# Substitutions in a nanobody against a DUF4160 protein

The target is a DUF4160 domain-containing protein from Candidatus Methanomethylicaceae, possibly one domain of a longer chain. The site spans several strands, their neighboring loops and helices, and the N-terminus.

Target sequence: MPILYARFFLNGGDLYSKAKEVASSLNYAVASEDPGKGYIHLHKKDSGRTAHLHLYIGSGKDRGIAVEVRPGDEGLYMDYARQFIDGLKKAVG

Starting nanobody: QVQLQESGGGLVQAGGSLRLSCAASGSIRYIYYVGWYRQAPGKQRELVAHSDIGGTTYYADSVKGRFTISRDNAKNTVYLQMNSLKPEDTAVYYCNALIEGGDGDVRFYWGQGTQVTVSS

Numbering is sequential along each chain, with no antibody scheme applied. All structures and effects here are computed predictions, untested by experiment. Each design alters the running best, initially the starting nanobody, and substitutions always refer to the binder.

## Design 1: Y30K, E100V

In CDR1, Tyr30 packs against target Lys37 and hydrogen-bonds to the Gly36 backbone; in CDR3, Glu100 hydrogen-bonds to target Ser59. Replacing both is predicted to weaken binding. No reliable pose emerges, perhaps because lysine faces a like charge and valine's side chain cannot hydrogen-bond.

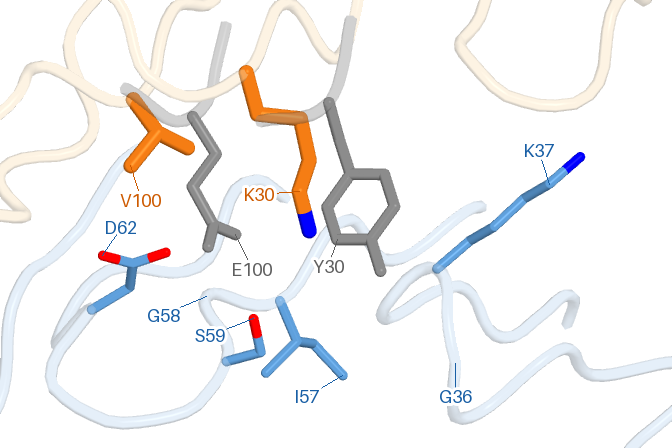
Y30K and E100V near target Gly36, Lys37 and Ser59, with old side chains gray, new ones orange and target residues blue. These views use one predicted model apiece and draw its polar contacts as dashes; some don't hold up in repeat predictions, and the text doesn't count them.

## Design 2: T56V, L98N

Thr56 in CDR2 grazes target Tyr39 and His54, while Leu98 in CDR3 rests on target Tyr56 and Ala66. The modelled interaction gets weaker. The pose is uncertain, but asparagine plausibly suits this hydrophobic patch poorly.

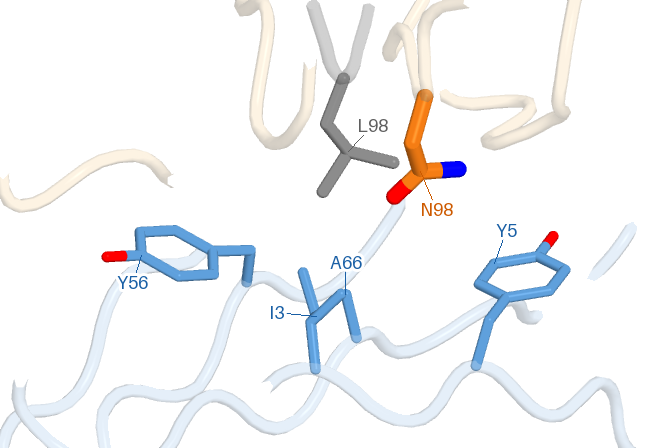
L98N beside target Ile3, Tyr56 and Ala66.

## Design 3: Y30H, I53M

Tyr30 and CDR2's Ile53 both lean on target Lys37, with Ile53 also reaching target Tyr39. This pair is computed to be unfavorable. Without a dependable pose, the cause is unclear.

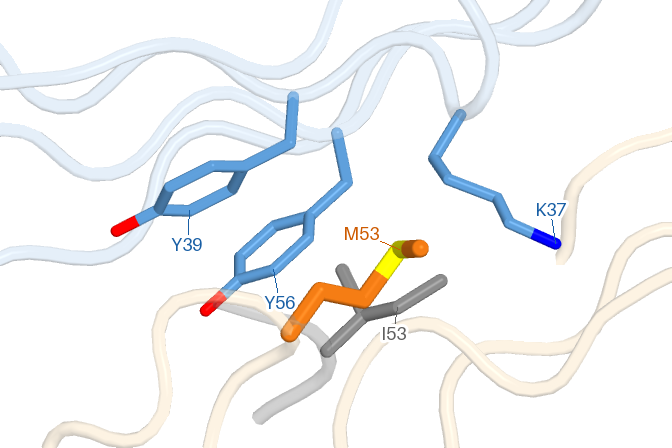
I53M beside target Lys37 and Tyr39.

## Design 4: Y30D, Y32W

Tyr30 lies against target Lys37; Tyr32 packs on target Tyr56 and hydrogen-bonds to the Lys37 and Ile57 backbone. Changing them is expected to hurt. The binder has no settled placement, and tryptophan may be unable to reproduce the tyrosine hydroxyl's bonds.

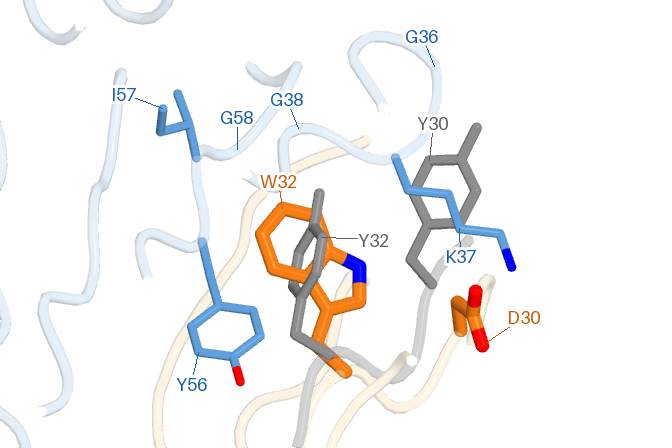
Y32W and Y30D near target Lys37, Tyr56 and Ile57.

## Design 5: R29Y, Y33H, I53T, L98Q

In CDR1, Arg29 bonds to target Ser59 and Tyr33 contacts target Ile3 and Glu68. Ile53 covers target Lys37 and Tyr39, and Leu98 covers target Tyr56 and Ala66. Together the substitutions are predicted to weaken binding. No convincing pose results, possibly because three packing residues become more polar.

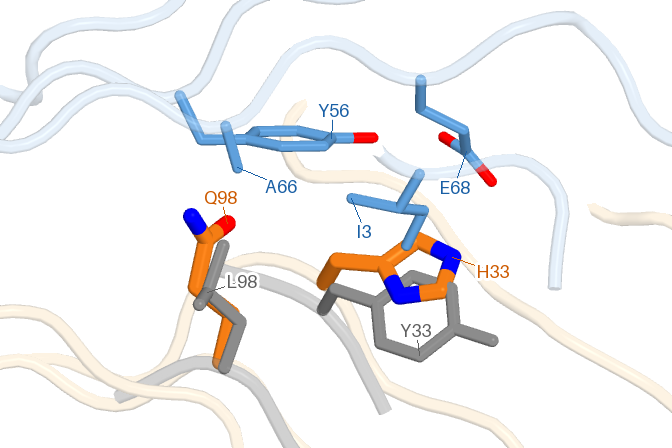
L98Q and Y33H, overlaid on the earlier pose, near target Ile3, Tyr56 and Glu68.

## Design 6: R29L, Y32W

Arg29 hydrogen-bonds to target Ser59, and Tyr32 to the nearby target backbone. The result is computed to be unfavorable. Docking is uncertain, and a second setback involving Trp32 suggests, without proving, that the larger ring fits badly.

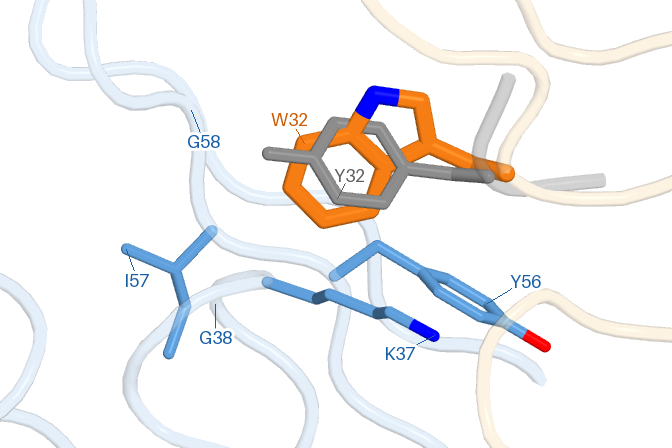
Y32W beside target Lys37, Tyr56 and Ile57.

## Design 7: R29T, I53Q, L98F, F108V

Arg29, Ile53 and Leu98 meet target Ser59, Lys37 and Tyr56 respectively, and CDR3's Phe108 covers target Met1 and Ile3. With all four replaced, the modelled interaction gets weaker. There is no trustworthy pose, though Phe98 might crowd the surface while Val108 covers too little.

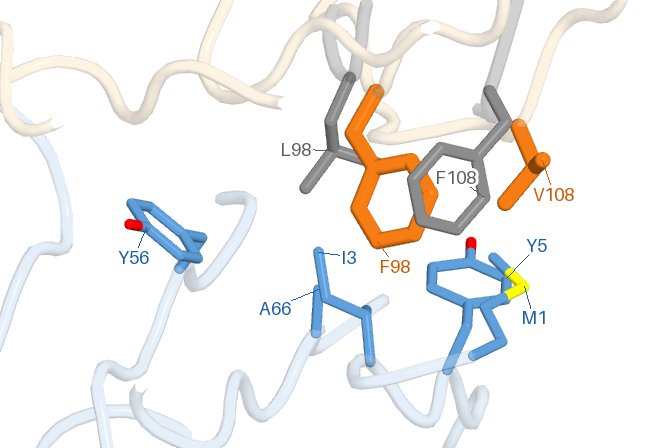
L98F and F108V near target Met1, Ile3 and Tyr56.

## Design 8: D52Q, Y58V

In CDR2, Asp52 hydrogen-bonds to target Tyr56 but sits near the like-charged target Glu68, and Tyr58 packs against target Pro71. These substitutions are expected to hurt. The pose is unresolved; losing the ring against proline may outweigh any relief of repulsion.

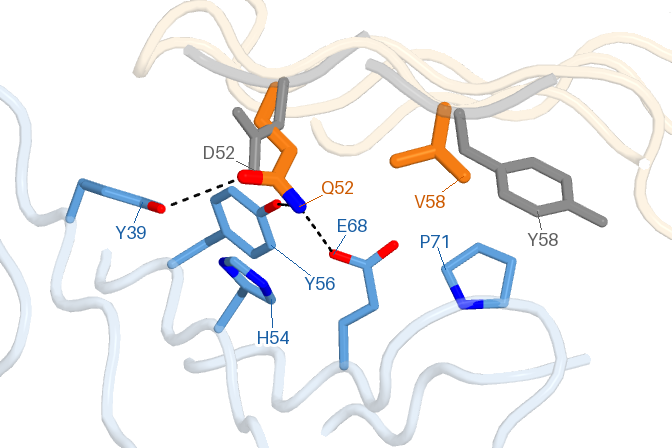
D52Q and Y58V near target Tyr56, Glu68 and Pro71.

## Design 9: R29V, T56D

Arg29 bonds to target Ser59, while Thr56 only brushes target Tyr39 and His54. Weaker binding is predicted. No firm pose is available to explain why.

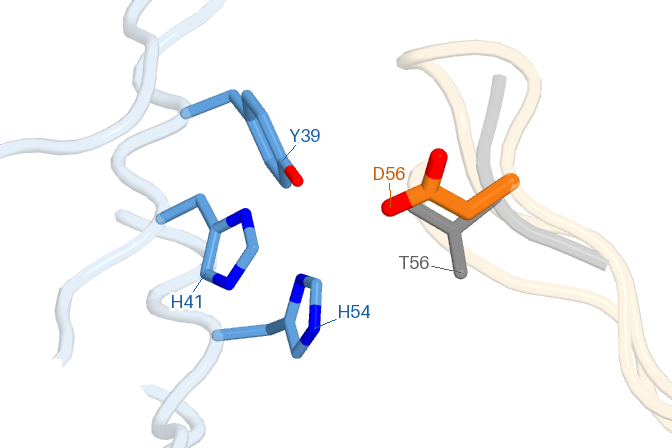
T56D, overlaid on the earlier pose, near target Tyr39 and His54.

## Design 10: Y30R, Y33F, G54L, Y58R

The three tyrosines contact target Lys37, Ile3 and Pro71 respectively, and CDR2's Gly54 skims target Tyr39. The combination is computed to be unfavorable. Placement is again unreliable, with repulsion between Arg30 and target Lys37 one possible cause.

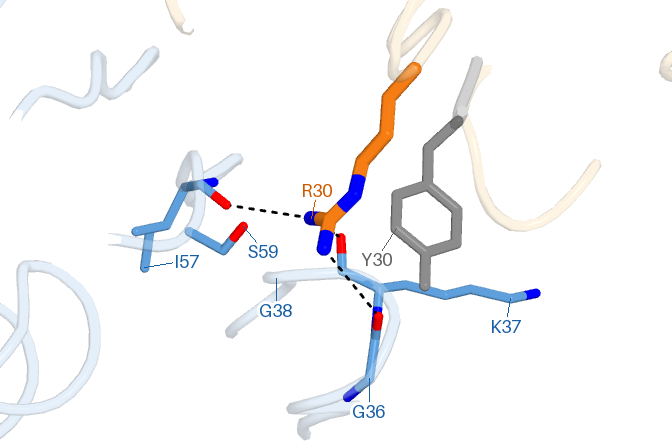
Y30R beside target Gly36 and Lys37.

## Design 11: L98V, R107G

Leu98 sits on target Tyr56 and Ala66, and CDR3's Arg107 lies close to the like-charged target Arg7. This pair is predicted to strengthen binding greatly, and becomes the running best.

Val98 keeps both contacts and adds target Ile3, while Gly107 merely grazes target Tyr5. Binder Gly104 gains a backbone bond with target Ser59, and binder Tyr33 and Leu47 reach target Pro2, although Tyr30, Tyr32 and His50 each lose a hydrogen bond. Less repulsion and a better-seated CDR3 are likely reasons, but the two substitutions cannot be separated.

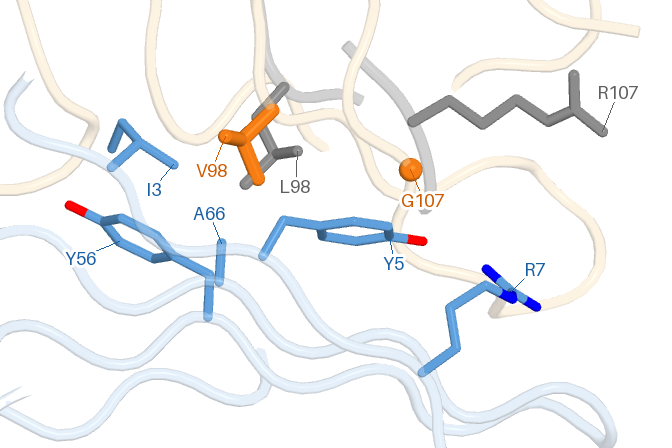
L98V and R107G near target Ile3, Arg7 and Tyr56.

## Design 12: Y58L, D105N

Tyr58 rests on target Pro71, and Asp105 in CDR3 forms a salt bridge with target Arg7. The modelled interaction gets much weaker. Leu58 makes no lasting contact, and Asn105 trades the salt bridge for a hydrogen bond to target Arg63. Either loss could be responsible.

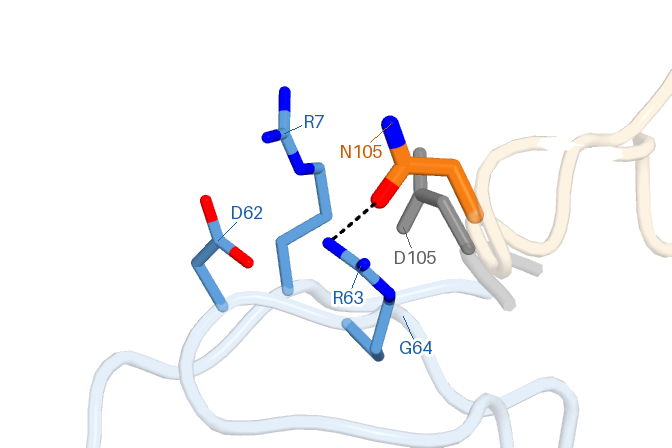
D105N beside target Arg7 and Arg63.

## Design 13: H50S, Y58S, G107S, F108A

CDR2's His50 and Tyr58 pack on target Pro71, Gly107 grazes target Tyr5, and Phe108 spans target Met1, Ile3 and Tyr5. This set is expected to hurt badly. Ser58 still meets Pro71, but Ser50 hardly does, and Ala108 keeps only Tyr5. New hydrogen bonds, including Ser107 to target Arg7, apparently cannot repay the lost packing.

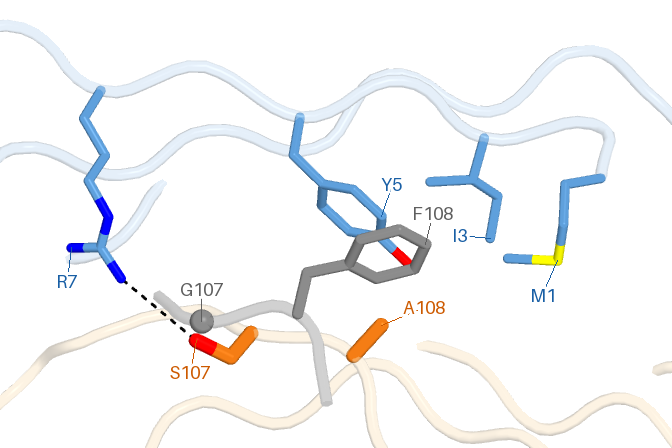
F108A and G107S near target Met1, Ile3, Tyr5 and Arg7.

## Design 14: Y32H, I53Y, V98I, D105W

Tyr32 bonds to the target's Lys37 backbone, which residue Ile53 now only brushes. Val98 covers target Ile3, Tyr56 and Ala66, and Asp105 pairs with target Arg7. The change is computed to be strongly unfavorable.

Ile98 keeps the same partners and Tyr53 gains a bond to target Asp34. However, His32 loses the backbone bond and Trp105 packs on Arg7 without pairing with its charge, losses that probably dominate.

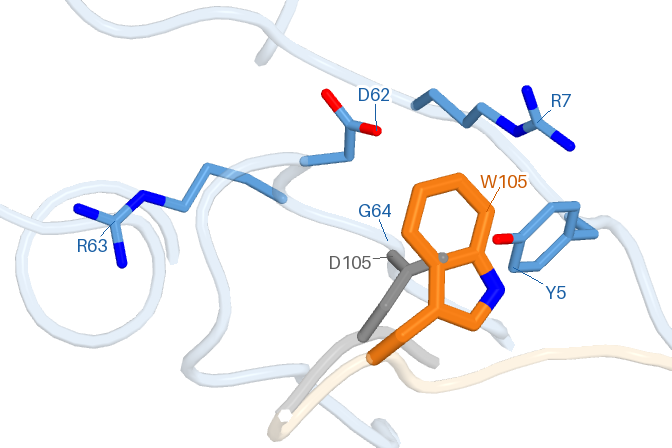
D105W beside target Arg7 and Asp62.

## Design 15: Y30F, Y33V

Tyr30 now only packs on target Lys37, while Tyr33 contacts target Pro2, Ile3 and Glu68. These substitutions are expected to help, and both join the running best.

Phe30 preserves the packing, so the hydroxyl seems dispensable. Val33 touches target Ile3 and Tyr56, though Val98 lets go of the latter. Binder His50 regains its bond to target Glu68, perhaps because the smaller valine leaves room, and Arg29 bonds to the target's Gly36 backbone.

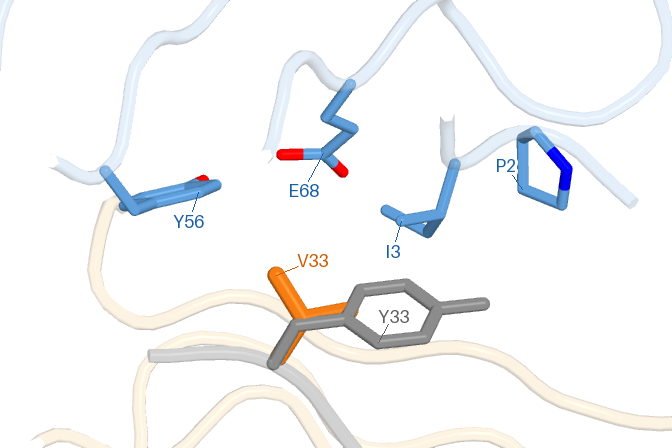
Y33V among target Pro2, Ile3, Tyr56 and Glu68.

## Design 16: F30E, H50V, D52A, G107Y

Phe30 lies on target Lys37, His50 bonds to target Glu68 with Asp52 close by, and Gly107 skims target Tyr5. Binding is predicted to weaken sharply. No credible pose remains; losing the Phe30 ring and His50 bond, or adding bulk at 107, could each contribute.

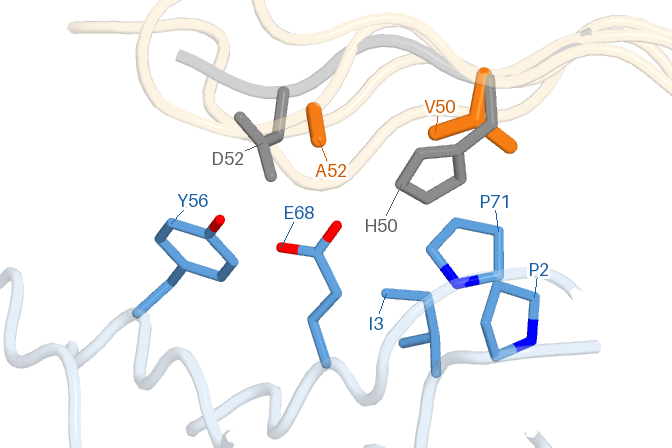
H50V and D52A, overlaid on the earlier pose, near target Glu68 and Pro71.

## Design 17: R29S, F108D

Arg29 bonds to the target's Gly36 backbone, and Phe108 covers target Met1, Ile3 and Tyr5. The modelled interaction becomes far weaker. Ser29 makes no stable contact and Asp108 retains only Tyr5. A carboxylate is probably a poor cover for this hydrophobic patch.

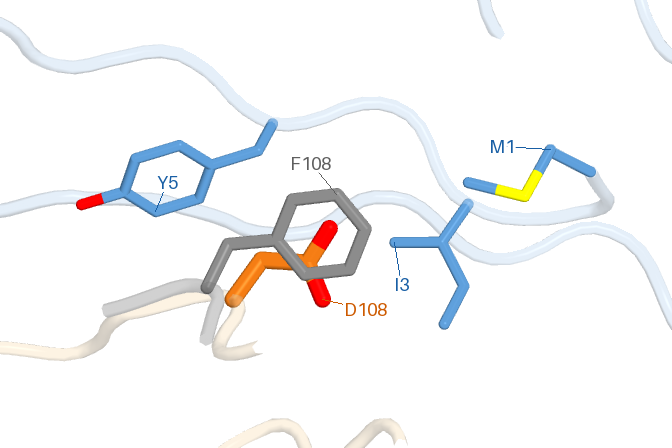
F108D beside target Met1, Ile3 and Tyr5.

## Design 18: R29S, I99T, E100R, G101L

Arg29 holds its bond to target Gly36. In CDR3, Glu100 lightly touches target Lys37 and the Ile57–Ser59 stretch, while Ile99 and Gly101 have no steady partners. The set is predicted to strengthen binding, and all four are carried forward.

Arg100 hydrogen-bonds to target Ser59 and to the Lys37 and Ile57 backbone; the other three make no persistent contact. Its long, donor-rich side chain is the likeliest source of the gain, though untested alone. Since R29S is tolerated here, F108D looks the more probable culprit in design 17.

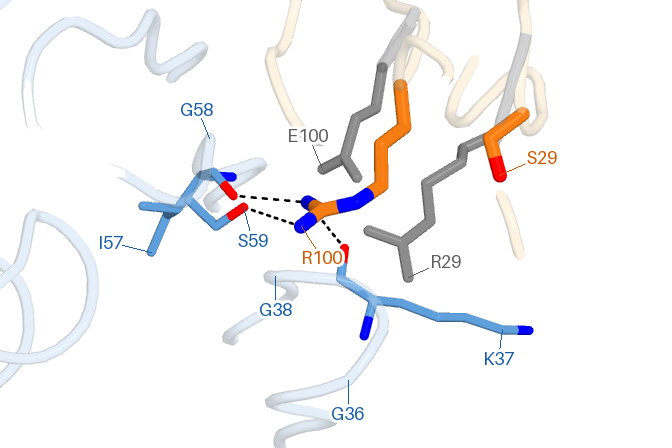
E100R and R29S near target Lys37, Ile57 and Ser59.

## Design 19: V106I, G107D

Val106 in CDR3 makes a backbone bond to target Tyr5 and packs on target Tyr56, Ile57 and Gly58; Gly107 just reaches Tyr5. The pair is computed to be unfavorable. Ile106 keeps those contacts and adds target Gly64, while Asp107 remains peripheral. The contacts do not explain the decline, though the loop may need glycine's flexibility.

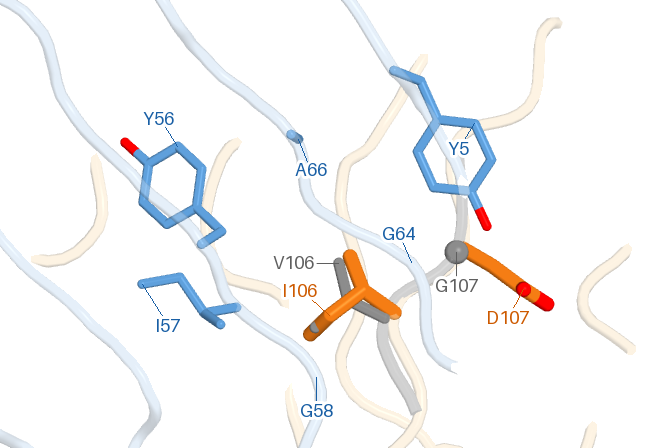
V106I and G107D near target Tyr5, Tyr56 and Gly64.

## The overall best and what the target wants

Design 18 is the overall best, with a confidently modelled interface and much stronger predicted binding than the start. It carries R29S, Y30F, Y33V, L98V, I99T, E100R, G101L and R107G.

Final nanobody: QVQLQESGGGLVQAGGSLRLSCAASGSISFIYVVGWYRQAPGKQRELVAHSDIGGTTYYADSVKGRFTISRDNAKNTVYLQMNSLKPEDTAVYYCNAVTRLGDGDVGFYWGQGTQVTVSS

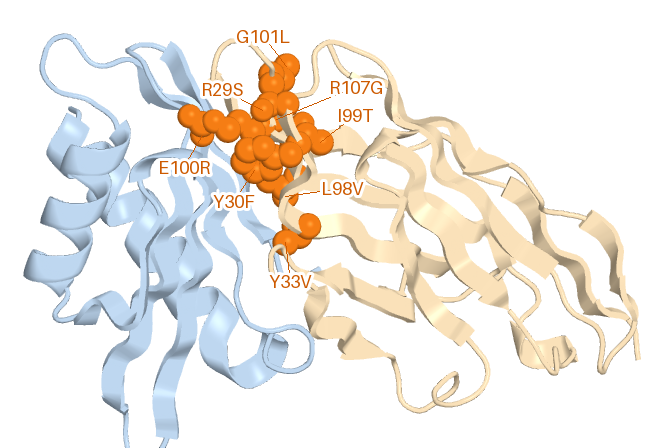
The final complex, with the target pale blue, the binder pale orange and substituted side chains as orange spheres.

Because substitutions came in groups, individual preferences are inferred. The predictions favor hydrophobic cover for the target's strands and N-terminus: compact valines at binder positions 33, 98 and 106 around target Tyr56, and Phe108 over target Met1, Ile3 and Tyr5. They also favor aromatic rings at binder 30 against target Lys37 and at binder 58 against target Pro71.

The favored polar anchors are binder Tyr32 and Arg100 reaching the target backbone at Lys37, His50 bonding to target Glu68, and Asp105 pairing with target Arg7. Glycine is preferred at binder 107, where the original arginine faced a like charge.

The predictions argue against charge at binder 30, polar or aromatic side chains at 98, other rings at 32, shrinking 58 or 108, and giving up the negative charge at 105.